Student: The target is an AsnC/Lrp ligand binding domain-containing transcription regulator from Alphaproteobacteria, possibly just one domain of it.

Its sequence is: MICDYVALLDARAVDRRTTVFVEISLSGQADETLAAFEREVSRIPDVLECHLMAGTADYLLKVAAADTDDFARIHRKYLATLPGVAQLQSSFALRTVFKTTALPL

The starting minibinder is: GIDVTVTPIELDGETFLRIDFKDAKNIDDVVASEKEDGLRFLFVDKNNNEYFVDIPDKKGKGYYTLAEVKEAAKEAMEAVLAQ

Structure prediction before any mutation:
Amino acid sequence: MICDYVALLDARAVDRRTTVFVEISLSGQADETLAAFEREVSRIPDVLECHLMAGTADYLLKVAAADTDDFARIHRKYLATLPGVAQLQSSFALRTVFKTTALPL
Amino acid sequence: GIDVTVTPIELDGETFLRIDFKDAKNIDDVVASEKEDGLRFLFVDKNNNEYFVDIPDKKGKGYYTLAEVKEAAKEAMEAVLAQ
């Protein structure tokens, strides 16, 4: 059964954006460096999640982007200016074919 | 030739791709998405310059294997490096 009121409340029901995961390595581990990075990331509307990863203090960002052109906009406007970044590496889907939440395939 | 690795990563029941290039000296990151007639690659270099390359879908079947993504990525990077 499809929940009709959830579809009306969830604008993502019409959203064709996909997820790009961005792994970020910082140049330093000082508390001030981490705080500055986290502060600026929190202001990026296209970043849905930001996780401090165990070990080397790398971050994992969950970024919503419609396609490569949209990701280029996000990168140019926001990611390229994040403080302390030494390396970025993205993981992406070409498109989402389908999802199932009911049963394993 | 250009050494390309395509690594599938499973996250929350979905497959995501990470593409790595060996010896692509100034290229910092790569992302791609399916477009109407193929794949559109974005390469970003260390100076934040952006390079878009479109690789047509030569088979027209509407899906890609990992080998096909790898071949398309290699072709796209060759086009960037030829500039």

Where does the binder sit?

Tutor: Its strands cover two neighbouring patches of the target: strands around Phe21 and Phe92, with Leu94 just beyond, and a helical face around Thr68, Asp69 and Ala72. All structures and outcomes here are computed predictions, so real binding may differ. Each round makes replacements in the reference, the best binder so far.

Student: What about lysine 35 to tyrosine with valine 69 to lysine? Lys35 forms salt bridges with target Asp67 and Asp69, while Val69 grazes target Leu94.

Tutor: The pair scores far below the reference, and the model cannot place it reliably. Losing a positive charge beside two aspartates may hurt, as may putting one near a leucine.

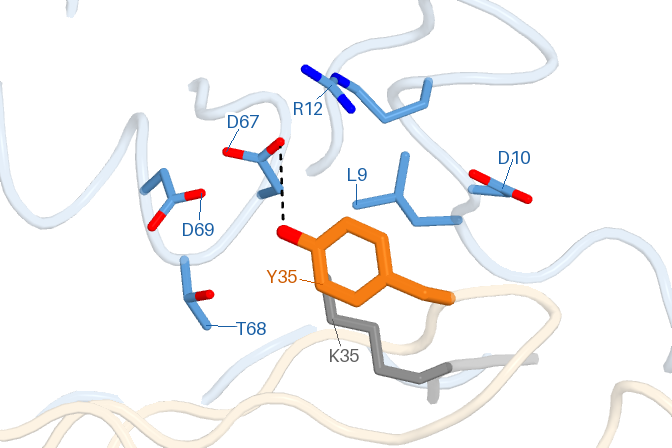
Lysine 35 to tyrosine near target Asp67 and Asp69, with the old side chain gray, the new one orange and target residues blue. Dashes in these pictures mark polar contacts in a single prediction; some don't hold up in repeat predictions, and the text doesn't count them.

Student: And arginine 40 to leucine with glutamate 50 to aspartate? The originals pair with target Asp69 and Arg76, respectively.

Tutor: Binding is much less likely, by the model, and no dependable pose emerges. Leucine has no charge and aspartate has less reach, so both salt bridges may suffer.

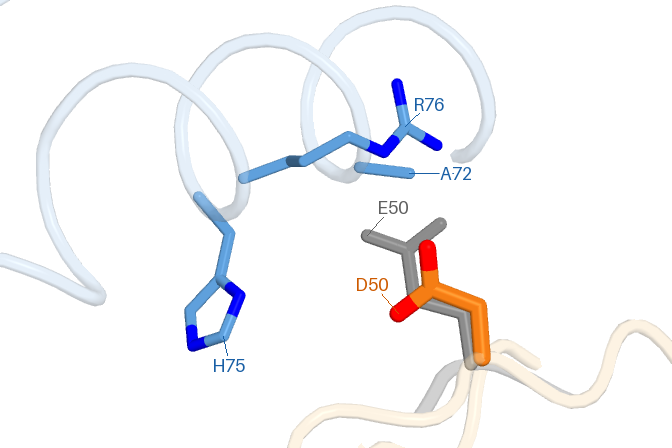
Glutamate 50 to aspartate, overlaid on the reference pose near target Ala72 and Arg76.

Student: What of glutamate 14 to glutamine with phenylalanine 16 to tyrosine? Glu14 has no steady partner, while Phe16 rests against target Thr19, Phe21 and Ser91 through Ala93.

Tutor: This scores about level with the reference, which stays. Tyr16 keeps the same neighbours, suggesting that either ring fits, and Gln14 only brushes the target.

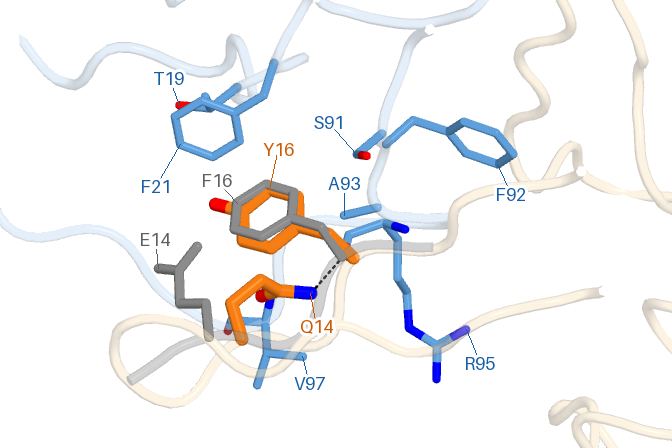
Phenylalanine 16 to tyrosine and glutamate 14 to glutamine, with target Phe21, Phe92 and Arg95.

Student: How about arginine 18 to glutamine with aspartate 29 to glutamate? Both originals touch target Gln89, and Asp29 hydrogen bonds to target Ser90.

Tutor: They underperform badly in silico, leaving the pose uncertain. The bonds to Ser90 may need aspartate's exact reach, though losing the arginine could also matter.

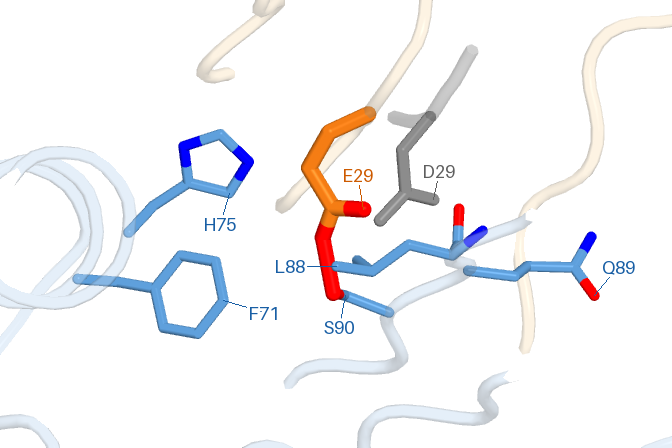
Aspartate 29 to glutamate beside target Gln89 and Ser90.

Student: And glutamate 14 to leucine with leucine 39 to phenylalanine? Glu14 lacks a stable contact, and Leu39 leans on target Leu94.

Tutor: That is expected to reduce affinity. There is no trustworthy pose to explain why, although a ring may be too bulky beside Leu94.

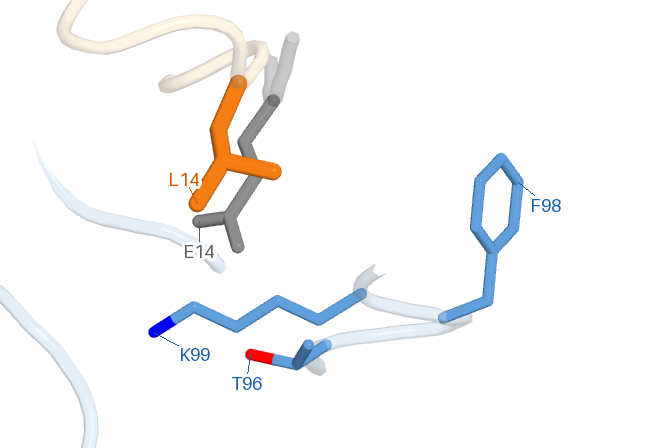
Glutamate 14 to leucine, with target Thr96, Phe98 and Lys99.

Student: What about aspartate 29 to serine with alanine 32 to valine? Asp29 bonds to target Ser90, and Ala32 touches target Phe92.

Tutor: The variant scores below the reference and has no clear placement. Serine may fall short of Ser90, or valine may crowd Phe92.

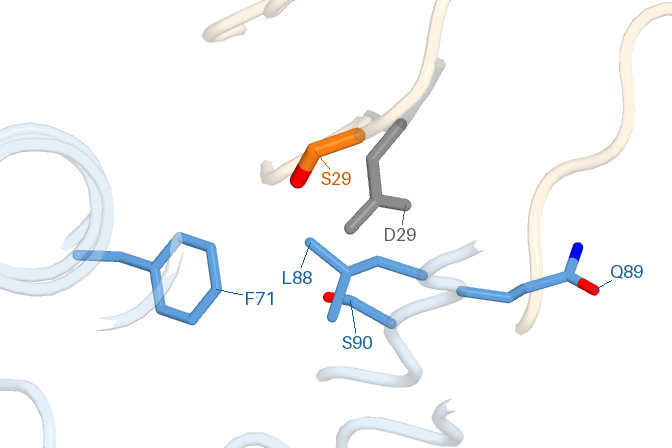
Aspartate 29 to serine, overlaid on the reference pose near target Gln89 and Ser90.

Student: And leucine 39 to phenylalanine with phenylalanine 52 to tyrosine? Leu39 meets target Leu94, while Phe52 covers target Thr68, Asp69 and Ala72.

Tutor: By the model, this is far less likely to bind, and its pose is unresolved. Both replacements add bulk where space may be tight.

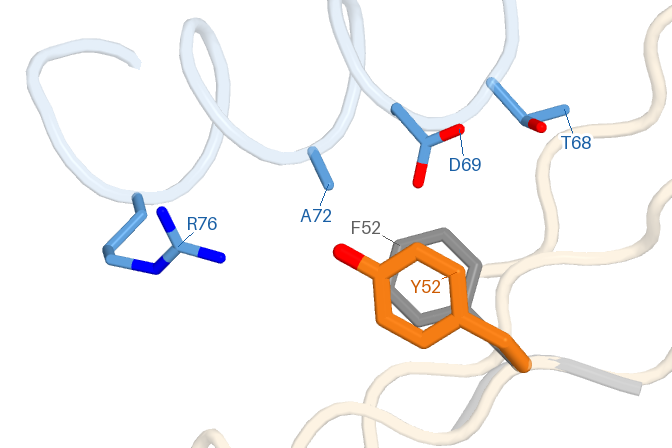
Phenylalanine 52 to tyrosine, overlaid on the reference pose near target Thr68, Asp69 and Ala72.

Student: What of serine 33 to phenylalanine with glutamate 34 to glycine? Ser33 hydrogen bonds to target Thr68, while Glu34 bonds to target Leu94 through the backbone and pairs with target Arg95.

Tutor: Predicted affinity hardly changes, so the reference stays. The binder shifts, with Phe33 reaching target Thr18, Val20 and Ala65 through Thr68, while binder positions 34 and 35 lose their salt bridges. New packing may offset the lost polar contacts.

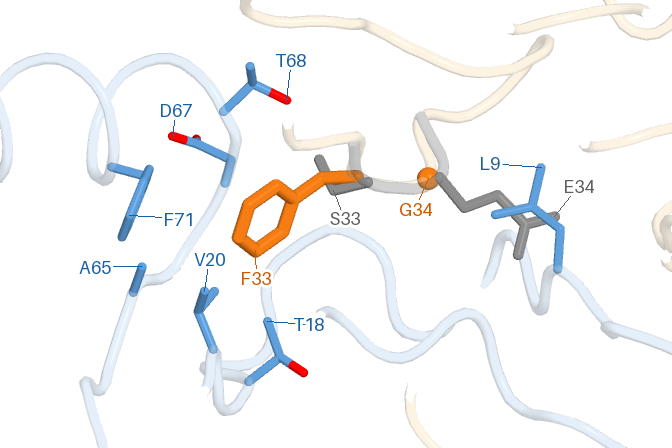
Serine 33 to phenylalanine and glutamate 34 to glycine near target Val20 and Thr68, with the old binder overlaid on the new pose.

Student: How about isoleucine 19 to leucine with aspartate 28 to leucine? Ile19 contacts target Phe92, and Asp28 skims target Leu88.

Tutor: This outperforms the reference in silico and takes its place. Leu19 keeps Phe92 and adds a backbone hydrogen bond to target Gln89, while Leu28 settles against Leu88, a natural partner for a nonpolar side chain. Either could explain the gain, which comes despite binder Ser33 and Arg40 losing some contacts.

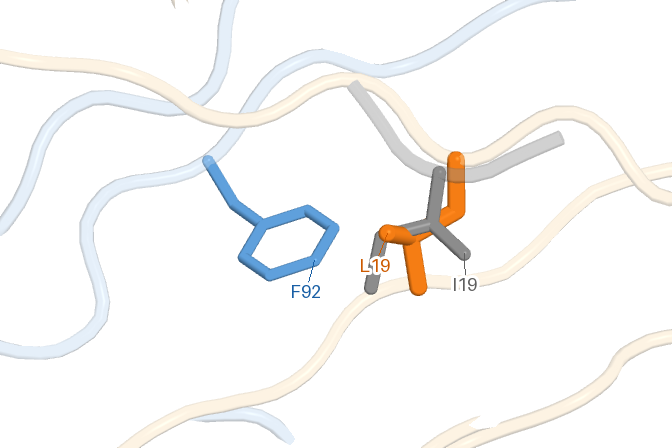
Isoleucine 19 to leucine beside target Phe92.

Student: And phenylalanine 16 to valine with aspartate 20 to histidine? Phe16 spans the target strands, while Asp20 now just grazes target Gln89.

Tutor: The pair scores below the new reference. Val16 reaches only target Phe21 and Ser91, His20 finds no steady partner, and the pose shifts, breaking the backbone bond between binder Leu17 and target Phe92. The large ring probably helps keep the strands aligned.

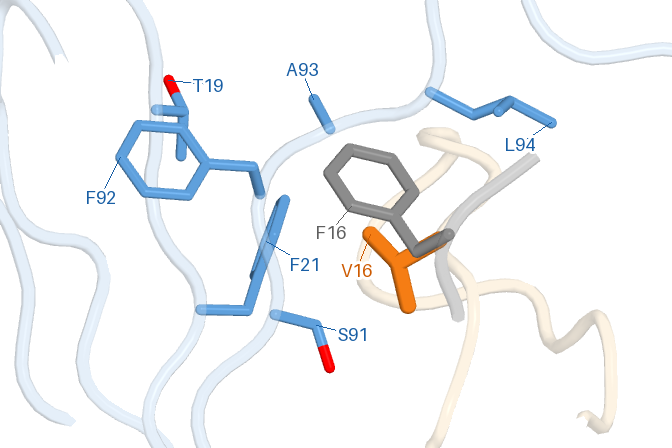
Phenylalanine 16 to valine, with target Phe21, Ser91 and Phe92.

Student: What about leucine 17 to phenylalanine with glutamate 50 to glutamine? Leu17 lies against target Phe92 and Leu94, and Glu50 pairs with target Arg76.

Tutor: Binding is about as likely, by the model, and neither is kept. Phe17 preserves the packing and backbone bond, while Gln50 hydrogen bonds to target Arg76 and Ala72, perhaps making up for the salt bridge.

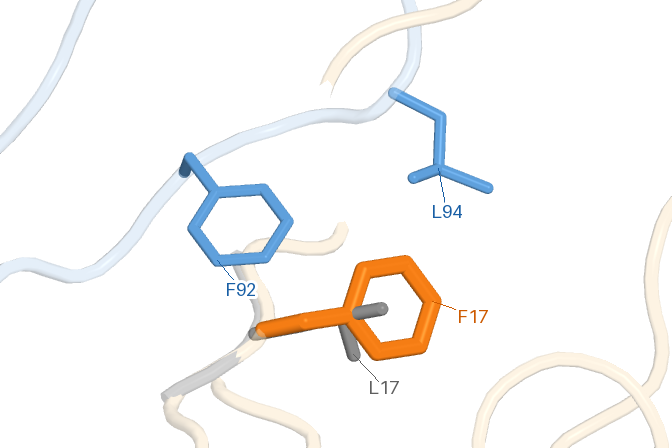
Leucine 17 to phenylalanine beside target Phe92 and Leu94.

Student: And aspartate 20 to isoleucine with phenylalanine 52 to tyrosine? Asp20 brushes target Gln89, and Phe52 sits on target Asp69 and Ala72.

Tutor: These are expected to reduce affinity sharply, and no reliable pose appears. Tyr52 features in another large drop, so its hydroxyl may fit poorly, but it is never tested alone.

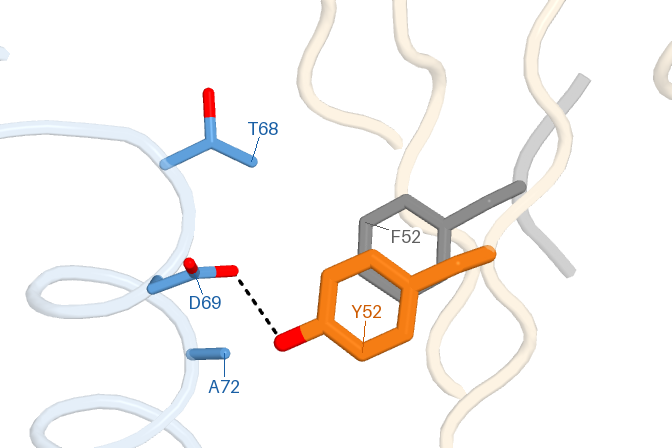
Phenylalanine 52 to tyrosine near target Thr68, Asp69 and Ala72.

Student: What of aspartate 12 to tyrosine with phenylalanine 52 to proline? Asp12, in a loop, pairs with target Lys62, while Phe52 faces the target helix.

Tutor: This scores far below the reference, with no convincing placement. Proline tends to disrupt strands, and tyrosine cannot keep the salt bridge, so either may be responsible.

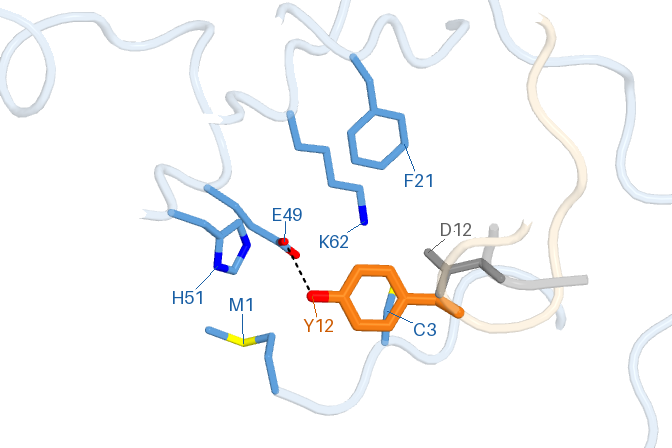
Aspartate 12 to tyrosine, with target Phe21, Glu49 and Lys62.

Student: How about leucine 11 to isoleucine with arginine 40 to glutamine? Leu11 touches target Phe21, and Arg40 forms a salt bridge with target Asp69.

Tutor: They are expected to enhance affinity, and both enter the reference. Ile11 stays on Phe21, while Gln40 and binder Ser33 hydrogen bond to target Thr68. Binder Glu34 trades its bonds with target Leu94 and Arg95 for one with Thr96, and binder Tyr64 leaves Leu94. The bonding around Thr68 may help, though neither replacement is isolated.

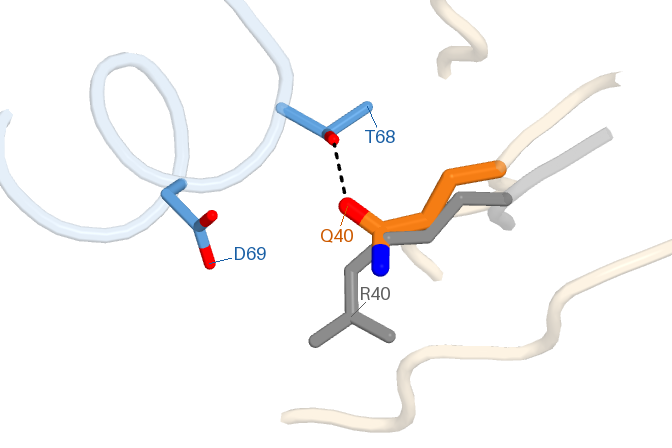
Arginine 40 to glutamine beside target Thr68 and Asp69.

Student: And leucine 17 to asparagine with asparagine 48 to leucine? Leu17 covers target Phe92 and Leu94, while Asn48 skims target His75 and Ala80.

Tutor: The variant underperforms heavily in silico. Asn17 hydrogen bonds to Phe92 but loses Leu94, Leu48 meets Ala80, and binder Ser33 loses a bond to target Thr68. A polar amide probably suits the greasy patch at Phe92 and Leu94 less than leucine or phenylalanine does.

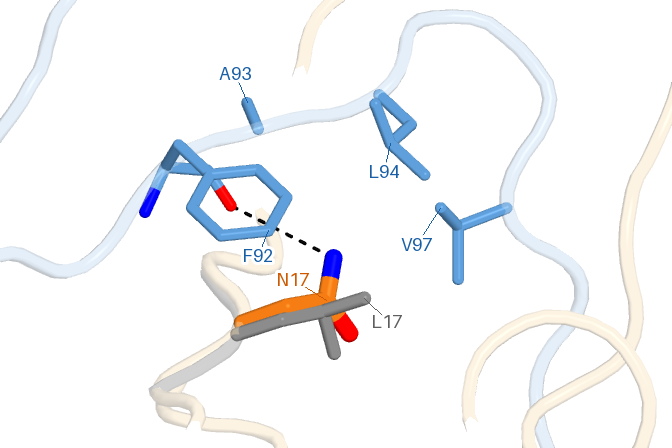
Leucine 17 to asparagine near target Phe92 and Leu94.

Student: What about leucine 28 to lysine with phenylalanine 52 to leucine? Leu28 now touches target His75 and Leu88, and Phe52 meets target Thr68, Asp69 and Ala72.

Tutor: By the model, binding becomes far less likely, with no settled pose. A charge beside Leu88 and a smaller surface against the helix are both plausible costs.

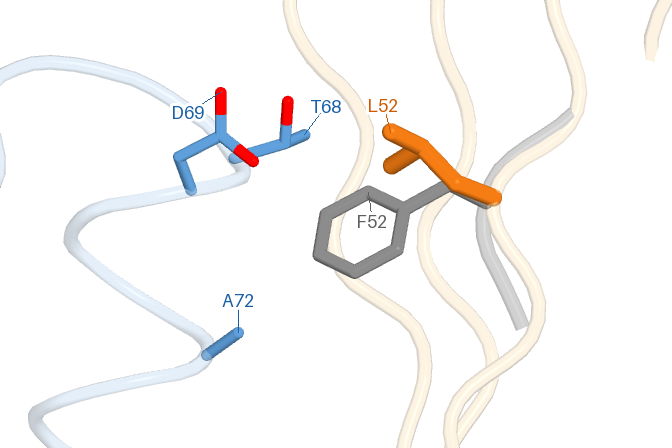
Phenylalanine 52 to leucine, overlaid on the reference pose near target Thr68, Asp69 and Ala72.

Student: And leucine 42 to phenylalanine with valine 69 to methionine? Leu42 rests on target Thr68, Phe71 and Ala72, while Val69 scarcely reaches target Leu94.

Tutor: This scores above the reference, and both are kept. Phe42 has the same neighbours, Met69 lies against Leu94, and binder Glu34 regains its salt bridge with target Arg95, though binder Phe52 loses Thr68. Fuller nonpolar packing at either position may explain the gain.

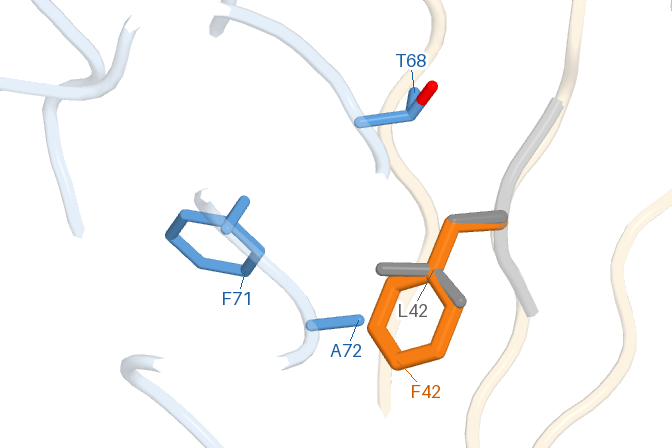
Leucine 42 to phenylalanine beside target Thr68, Phe71 and Ala72.

Student: Which design is best overall?

Tutor: That one, carrying Ile11, Leu19, Leu28, Gln40, Phe42 and Met69. It scores far above the start, and its interface is confidently predicted.

Its sequence is: GIDVTVTPIEIDGETFLRLDFKDAKNILDVVASEKEDGLQFFFVDKNNNEYFVDIPDKKGKGYYTLAEMKEAAKEAMEAVLAQ

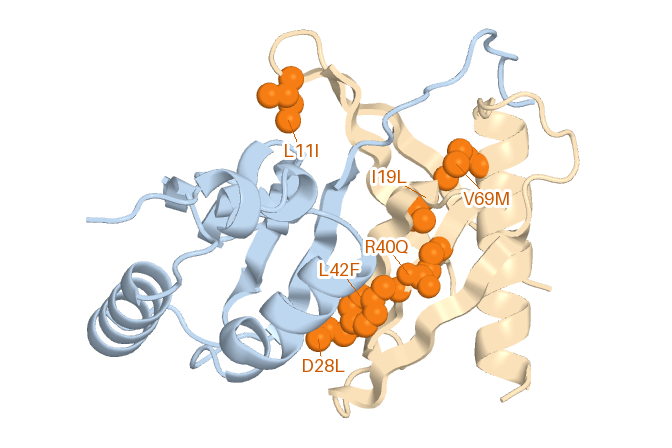
The whole complex, with the target pale blue, the binder pale orange and side chains that differ from the start as orange spheres.

Student: So what does this target want from a binder?

Tutor: The predictions favor a binder strand paired with target Phe92 through the backbone of position 17, surrounded by nonpolar side chains. That means an aromatic ring at binder position 16, with hydrophobic residues at 11 for target Phe21, at 17 and 19 for Phe92, at 28 for Leu88, and at 39 and 69 for Leu94. Against the target helix, they favor phenylalanines at binder positions 42 and 52.

Polar partners complete the modelled fit: binder Asp29 for target Ser90, Ser33 and Gln40 for target Thr68, Lys35 for target Asp67 and Asp69, and glutamate or glutamine at 50 for target Arg76.

The predictions argue against shrinking binder Phe16, making 17 polar or 28 charged, enlarging Leu39, or replacing Asp29 or Phe52. Since every replacement comes paired with another, each of these preferences remains an inference.